The target is an ester cyclase from Sinomonas mesophila.

Target sequence: MTVEDVRRLDEDGVAAWDSHDPDRFVGMFADGFEFRESSLPEPLTTTDQVREYMNSWFTAFPDLHVAATDRVISDDSVAGEIEFTGTHTGPLTAGGQQIPATGKSVRSTAAYLFHVKDGKISSFSARPDTMDLMMQLGIMGSPSAGQ

Starting binder sequence: SDKYYKKLMKQFRKYKKKASDKNKKKFEAVEELVEKMLNGEIELFDEAMELLMELLRKYRDNPEAYRVIKRLIVFVAVLYFLLVYKKKKEKKKN

In silico complex, binder last:
Amino acid sequence: MTVEDVRRLDEDGVAAWDSHDPDRFVGMFADGFEFRESSLPEPLTTTDQVREYMNSWFTAFPDLHVAATDRVISDDSVAGEIEFTGTHTGPLTAGGQQIPATGKSVRSTAAYLFHVKDGKISSFSARPDTMDLMMQLGIMGSPSAGQ
Amino acid sequence: SDKYYKKLMKQFRKYKKKASDKNKKKFEAVEELVEKMLNGEIELFDEAMELLMELLRKYRDNPEAYRVIKRLIVFVAVLYFLLVYKKKKEKKKN
Repeated sequence: MTVEDVRRLDEDGVAAWDSHDPDRFVGMFADGFEFRESSLPEPLTTTDQVREYMNSWFTAFPDLHVAATDRVISDDSVAGEIEFTGTHTGPLTAGGQQIPATGKSVRSTAAYLFHVKDGKISSFSARPDTMDLMMQLGIMGSPSAGQ
Repeated sequence: SDKYYKKLMKQFRKYKKKASDKNKKKFEAVEELVEKMLNGEIELFDEAMELLMELLRKYRDNPEAYRVIKRLIVFVAVLYFLLVYKKKKEKKKN
């Protein structure tokens, strides 16, 4: 793929998240892919698992908005950062537990890295800033309070 | 859920086995405190979190261990929040 082809793939992925369209996102994945998310102890390896993961975010934040803030793009890889916003009005799965709606609005970030093979995503790594998110939701105290 | 916690603790114990005797005692203390919190002993949160933060700092140069410790920190924080939430609902019923 060209760098421009990979850029379009990245833009389509961000748009899929921003439009709450899990089918659009999982359609980008190669057979045998791995999806790793830093809060999960195991990789996700099926499109149903990735769809369920995405829908868990949309359930917790029905107004979720996602935008890329930076990228480094090659002909086979993307490393990037997104900003996401939303209001916590549905149950949120965190630490394997469900948190009832807090009503709080958040603005947080995630880093990501993906690799492309034969025009499809072969591996995806997502690293949301989970501690920052938990602090904005009022679930965790300030890091300075823990010193 | 139980499945998430079991997988998380399996990974945590992996690093306990590799730890020095001093750090191994901290891992064991965390395990005990978390199990007690799961049984409702909410007052143990500060002690559990303090030990977890010490382990987090110790393992900064081991990315895999660091991630496992961070996951357990989030688990404990959410557990504490849910236990406080449950207590408030019980008071309203009285």

Every structure here is predicted, and every judgment about binding is computed from those structures rather than measured.

## Trial 1: positions 7 and 82

The binder changes from K to I at position 7, in helix 1, and from L to M at position 82, in helix 4. K7 rests against target P41 and E42, and L82 against target Q97.

The variant ranks about level, so the starting binder remains the working design. I7 keeps both partners, while M82 shifts to target P100, apparently an even trade.

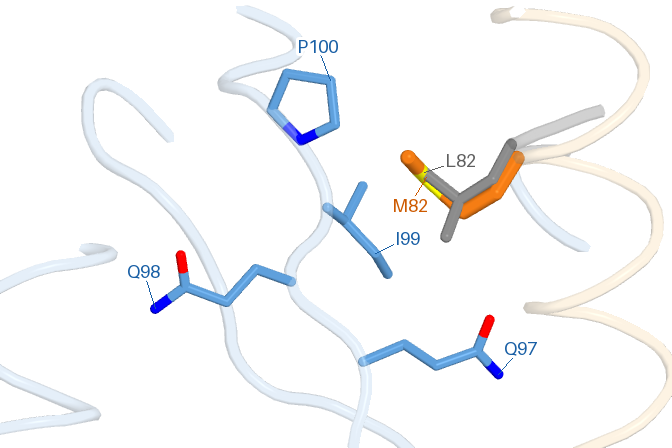
L to M at position 82 beside target Q97 to P100, with the old side chain gray, the new one orange and target residues blue. Each close-up shows one of several predicted models, with close polar atoms joined by dashes; the text counts only contacts that most of the models share.

## Trial 2: positions 73, 77, 79 and 82

Helix 4 takes I to L at position 73, A to P at 77, L to F at 79 and L to I at 82. I73 touches target M131 and A77 target M140; L79 grazes target Q97, and L82 rests on it.

This design ranks lower and is dropped. The model cannot place it reliably. Proline, which lacks a backbone NH and disrupts helices, is a suspect, though not tested alone.

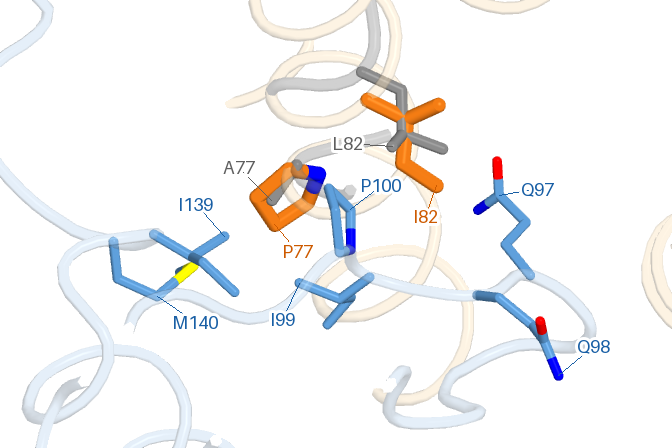
L to I at position 82 and A to P at 77, with target Q97 to P100, I139 and M140.

## Trial 3: positions 70 and 81

K goes to E at position 70, which touches target M131, and F to Y at 81, which lies against target I99 and I139.

By the model, this binder is far more likely to bind, and it becomes the working design. Both residues keep their partners, and binder R67 now meets target S38. Y preserves an aromatic face for the two isoleucines, while E may relieve positive charge around binder R67 and R71. Neither change can be credited separately.

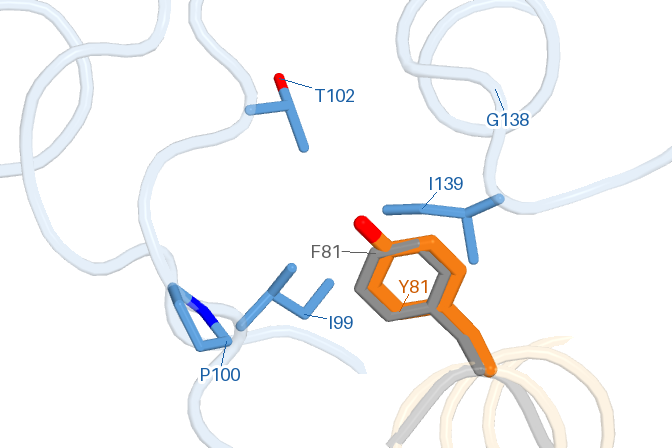
F to Y at position 81, with target I99, P100 and I139.

## Trial 4: positions 4, 56, 67 and 71

The changes are Y to H at position 4, L to D at 56, R to V at 67 and R to E at 71. Y4 hydrogen-bonds to the backbone of target S39 and touches P41, G95 and G96. L56 skims target M131, and R67 meets target S38 near the like-charged R127. R71 hydrogen-bonds to the target backbone at S38 and L40.

The result ranks lower and is set aside. H4 retains only the glycines, E71 touches only target S39, and D56 and V67 have no lasting partner. Binder Q11 also loses its bond to the backbone of target P41. Losing these hydrogen bonds probably loosens the hold on that loop.

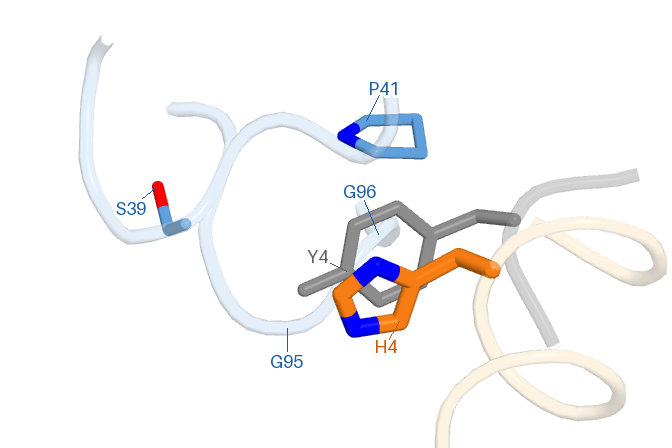
Y to H at position 4, with target S39, P41, G95 and G96.

## Trial 5: positions 3 and 7

Helix 1 receives K to H at position 3 and K to V at 7. K3 has no consistent partner; K7 touches target P41 and forms a salt bridge with E42.

The pair ranks higher and joins the working design. H3 hydrogen-bonds to target E42, V7 sits against P41 and E42, and binder R71 gains contact with P41. Histidine may take over the polar role while valine supplies a compact nonpolar surface for the proline.

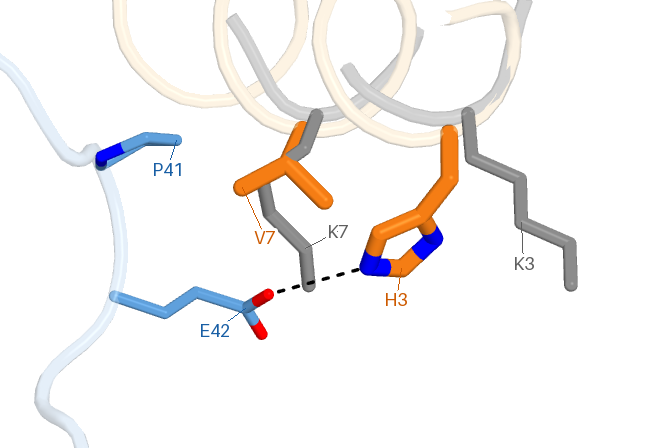
K to V at position 7 and K to H at 3, with target P41 and E42.

## Trial 6: positions 1, 77, 81 and 82

Here S becomes R at position 1, A becomes L at 77, Y becomes Q at 81 and L becomes F at 82. On the target, S1 brushes G96, A77 touches M140, Y81 covers I99 and I139, and L82 meets Q97.

Binding is far less likely, by the model, and the working design stays. No dependable pose emerges. Losing the ring at 81 or crowding at 77 and 82 could be responsible.

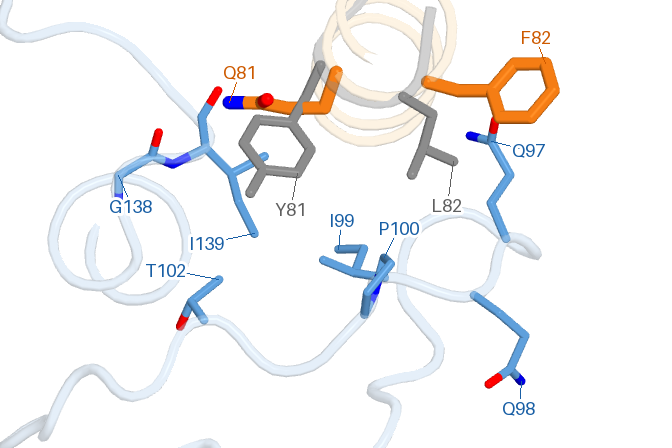
Y to Q at position 81 and L to F at 82, overlaid on the earlier design's pose, with target Q97 to P100 and I139.

## Trial 7: positions 1 and 70

S changes to I at position 1, which grazes target G96, and E to R at 70, which rests on target M131.

The variant ranks lower and is not kept. I1 gains a backbone hydrogen bond with target G96 and touches Q97, but R70 hardly reaches M131. Binder H3 loses its bond to target E42, and binder R67 leaves target S38. Restoring positive charge at 70 may outweigh the gains at the terminus.

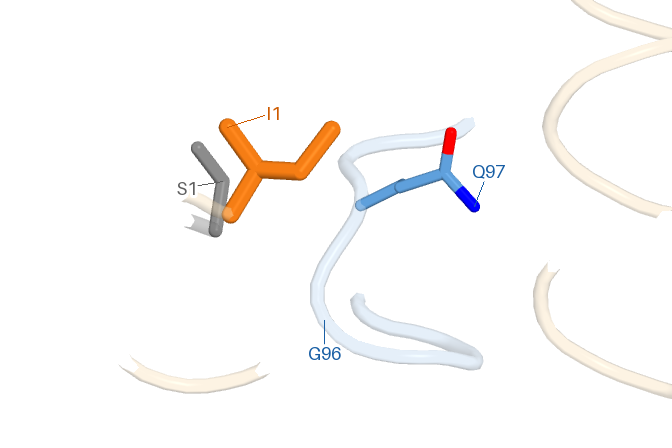
S to I at position 1, with target G96 and Q97.

## Trial 8: positions 81 and 82

Y is replaced by M at position 81, and L by T at 82. The old residues cover target I99 and I139, and target Q97, respectively.

This pair ranks far lower and is discarded. M81 holds only I139, and T82 just skims target Q97 and Q98. The smaller side chains probably leave this patch poorly covered.

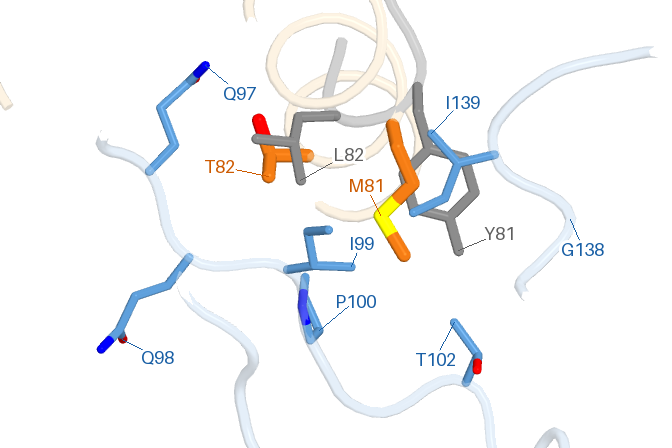
Y to M at position 81 and L to T at 82, with target Q97 to P100 and I139.

## Trial 9: positions 70 and 85

E becomes D at position 70, against target M131, and Y becomes H at 85, against target P100.

The model finds binding less likely, so neither change is retained. Both positions lose steady contact. D keeps the charge but is a carbon shorter, suggesting that reach matters at 70; the more polar H may suit proline poorly.

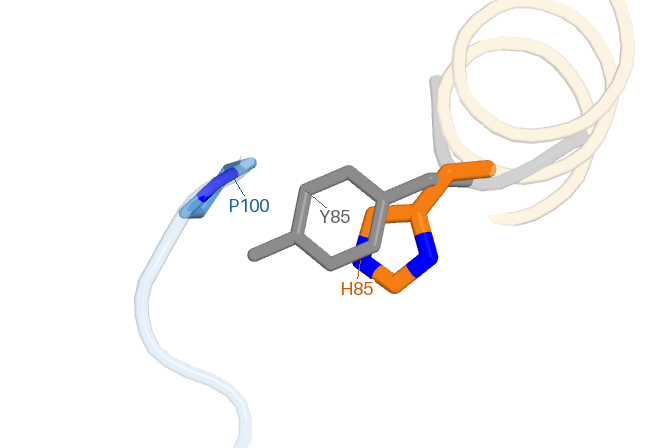
Y to H at position 85, with target P100.

## Trial 10: positions 33, 53, 67 and 85

The changes are L to M at position 33, M to W at 53, R to Q at 67 and Y to L at 85. L33 and M53, in helices 2 and 3, have no regular target contact. R67 touches target S38 near R127, and Y85 lies on target P100.

The variant ranks higher and becomes the working design. W53 reaches target M131 and P143, neutral Q67 lightly touches S38 and R127, L85 keeps P100, and M33 remains without a partner. Added nonpolar contact and reduced charge repulsion are both plausible reasons, which this trial cannot separate.

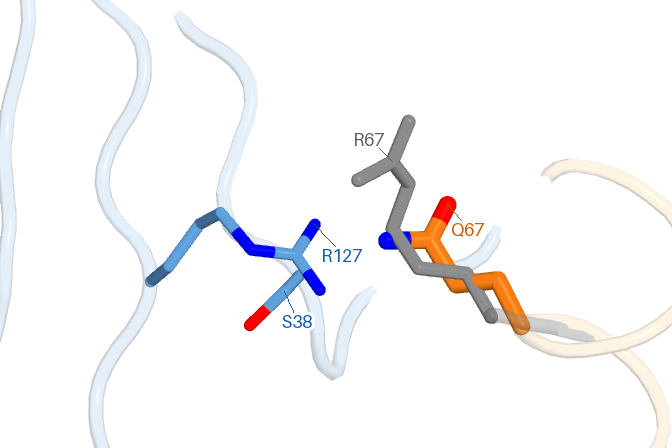
R to Q at position 67, with target S38 and R127.

## Trial 11: positions 67 and 82

Q goes to T at position 67, which brushes target S38 and R127, and L to R at 82, which rests on target Q97.

It ranks lower, leaving the working design unchanged. Yet T67 hydrogen-bonds to target R127, and R82 to target Q97 and the backbone of Q98. The contacts do not explain the drop, although exposed hydrogen bonds often gain little because water competes for them.

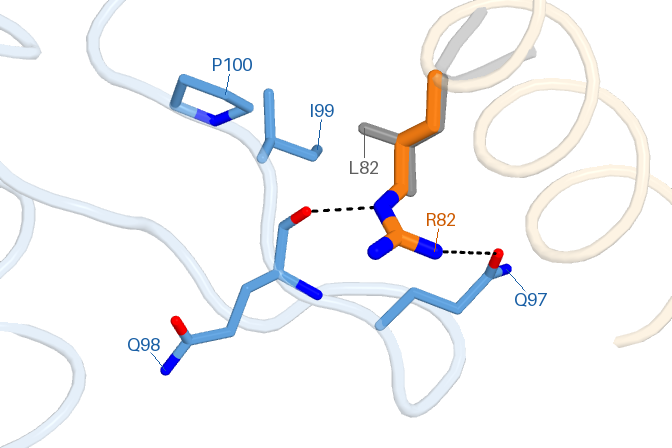
L to R at position 82, with target Q97 to P100.

## Trial 12: positions 73 and 78

I changes to V at position 73, beside target M131, and V to F at 78, against target Q97 and I99.

The design is far less likely to bind, by the model, and is dropped. V73 keeps M131, while F78 touches target A94, I99, M134 and I139. Broader contact does not account for this outcome; perhaps the ring is too bulky for helix 4 to seat well.

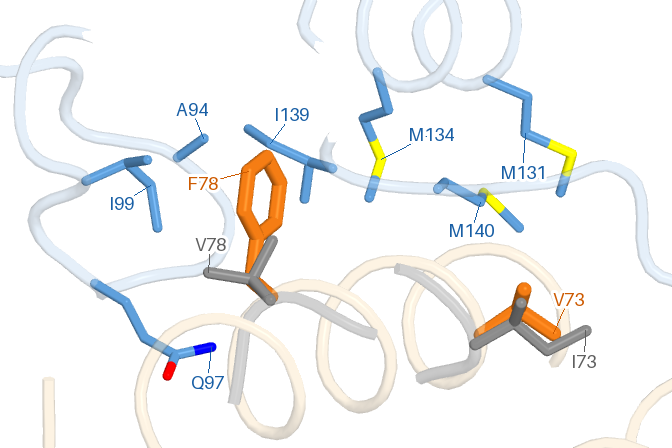
V to F at position 78 and I to V at 73, with target A94, I99, M131, M134 and I139.

## Trial 13: positions 60, 71, 73 and 75

R becomes K at position 60, R becomes H at 71, I becomes F at 73 and F becomes Y at 75. R60 sits in a loop with no stable partner. On the target, R71 grips the S38 to P41 loop, I73 touches M131, and F75 rests on Q97 with a backbone hydrogen bond.

The set ranks far lower and is not adopted. K60 stays free, F73 adds target M140 and Y75 keeps Q97, but H71 holds only S38. Binder Y4 and Q11 lose their bonds to the target backbone, suggesting that the long arginine helps position helix 1 too.

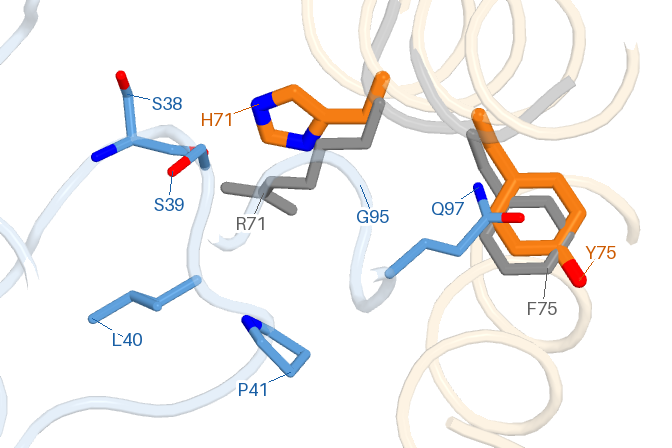
R to H at position 71 and F to Y at 75, with target S38 to P41 and Q97.

## Trial 14: positions 4, 60, 79 and 81

This trial makes Y to W at position 4, R to N at 60, L to R at 79 and Y to Q at 81. Y4 bridges the target's S39 and G95 loops, R60 lacks a partner, L79 skims target Q97, and Y81 covers target I99 and I139.

A far lower rank rules it out. The pose is too uncertain to read contacts from, though losing both tyrosines could weaken both ends of the interface.

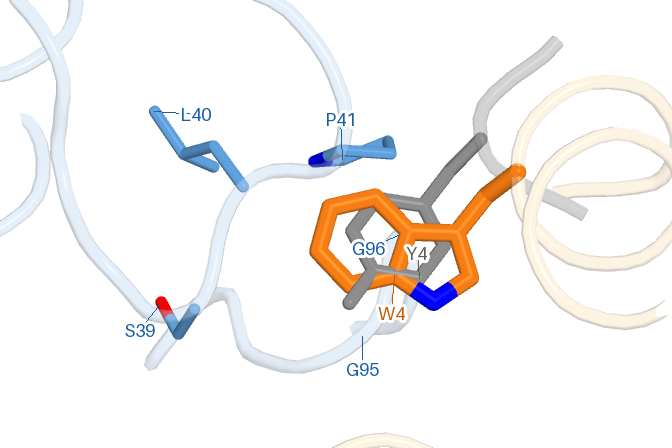
Y to W at position 4, with target S39, P41, G95 and G96.

## Trial 15: positions 71 and 81

R changes to K at position 71, which hydrogen-bonds to target S38 and L40, and Y to Q at 81, over target I99 and I139.

By the model, binding becomes far less likely, and the working design stands. K71 keeps only S38, Q81 keeps only I139, and binder Q11 loses its bond to target P41. Lysine preserves the charge but probably cannot match arginine's branched hydrogen-bonding head; the lost ring may also contribute.

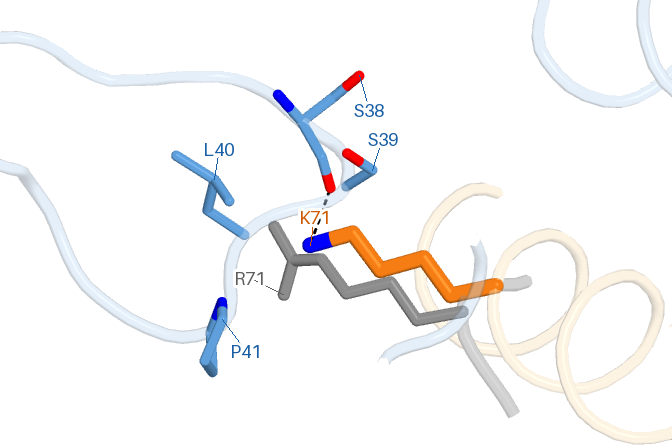
R to K at position 71, with target S38 to P41.

## Trial 16: positions 7 and 81

V goes to A at position 7, against target P41 and E42, and Y to M at 81, against target I99 and I139.

The variant ranks far lower and is not kept. A7 loses E42, while M81 still touches both isoleucines. A flexible chain may fit them less well than a flat ring, but the smaller residue at 7 could share the blame.

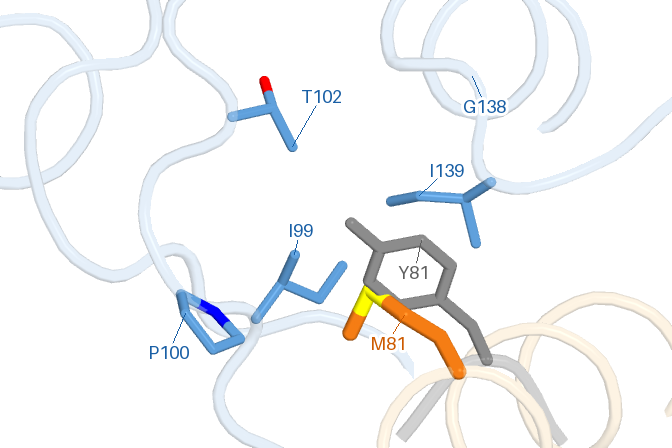
Y to M at position 81, with target I99, P100 and I139.

## What this target wants

The best design comes from trial 10 and includes the changes from trials 3 and 5. It ranks far higher than the start, with a confidently predicted interface.

Final binder sequence: SDHYYKVLMKQFRKYKKKASDKNKKKFEAVEEMVEKMLNGEIELFDEAMELLWELLRKYRDNPEAYQVIERLIVFVAVLYYLLVLKKKKEKKKN

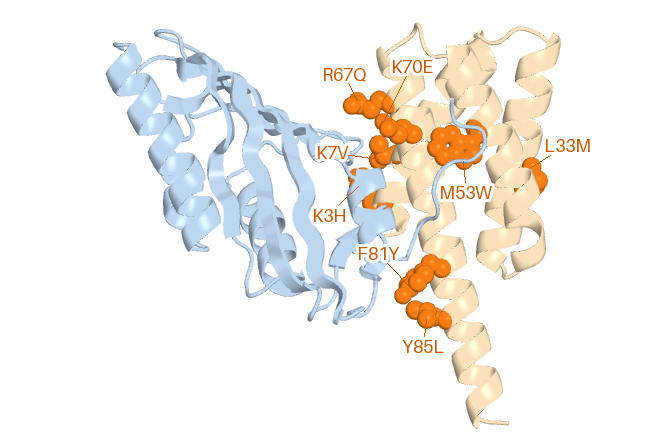
The whole final complex, with the target pale blue, the binder pale orange and side chains that differ from the start as orange spheres.

The predictions favor hydrogen bonds to the target's S38 to E42 loop, supplied by binder H3, Y4, Q11 and R71, with V7 against target P41. Along helix 4, they favor an aromatic residue at 81 over target I99 and I139, compact residues at 74, 77 and 78, F75 and a nonpolar residue at 82 against target Q97, and leucine at 85 on target P100. Around target M131 they favor binder W53, E70 and I73, with neutral Q67 near target R127.

They disfavor replacing R71, removing the ring at 81, shortening 70 or making it positive, adding bulk at 78 and putting proline in helix 4. Because the changes come in groups, each preference is an inference, and extra contacts alone do not ensure a higher rank.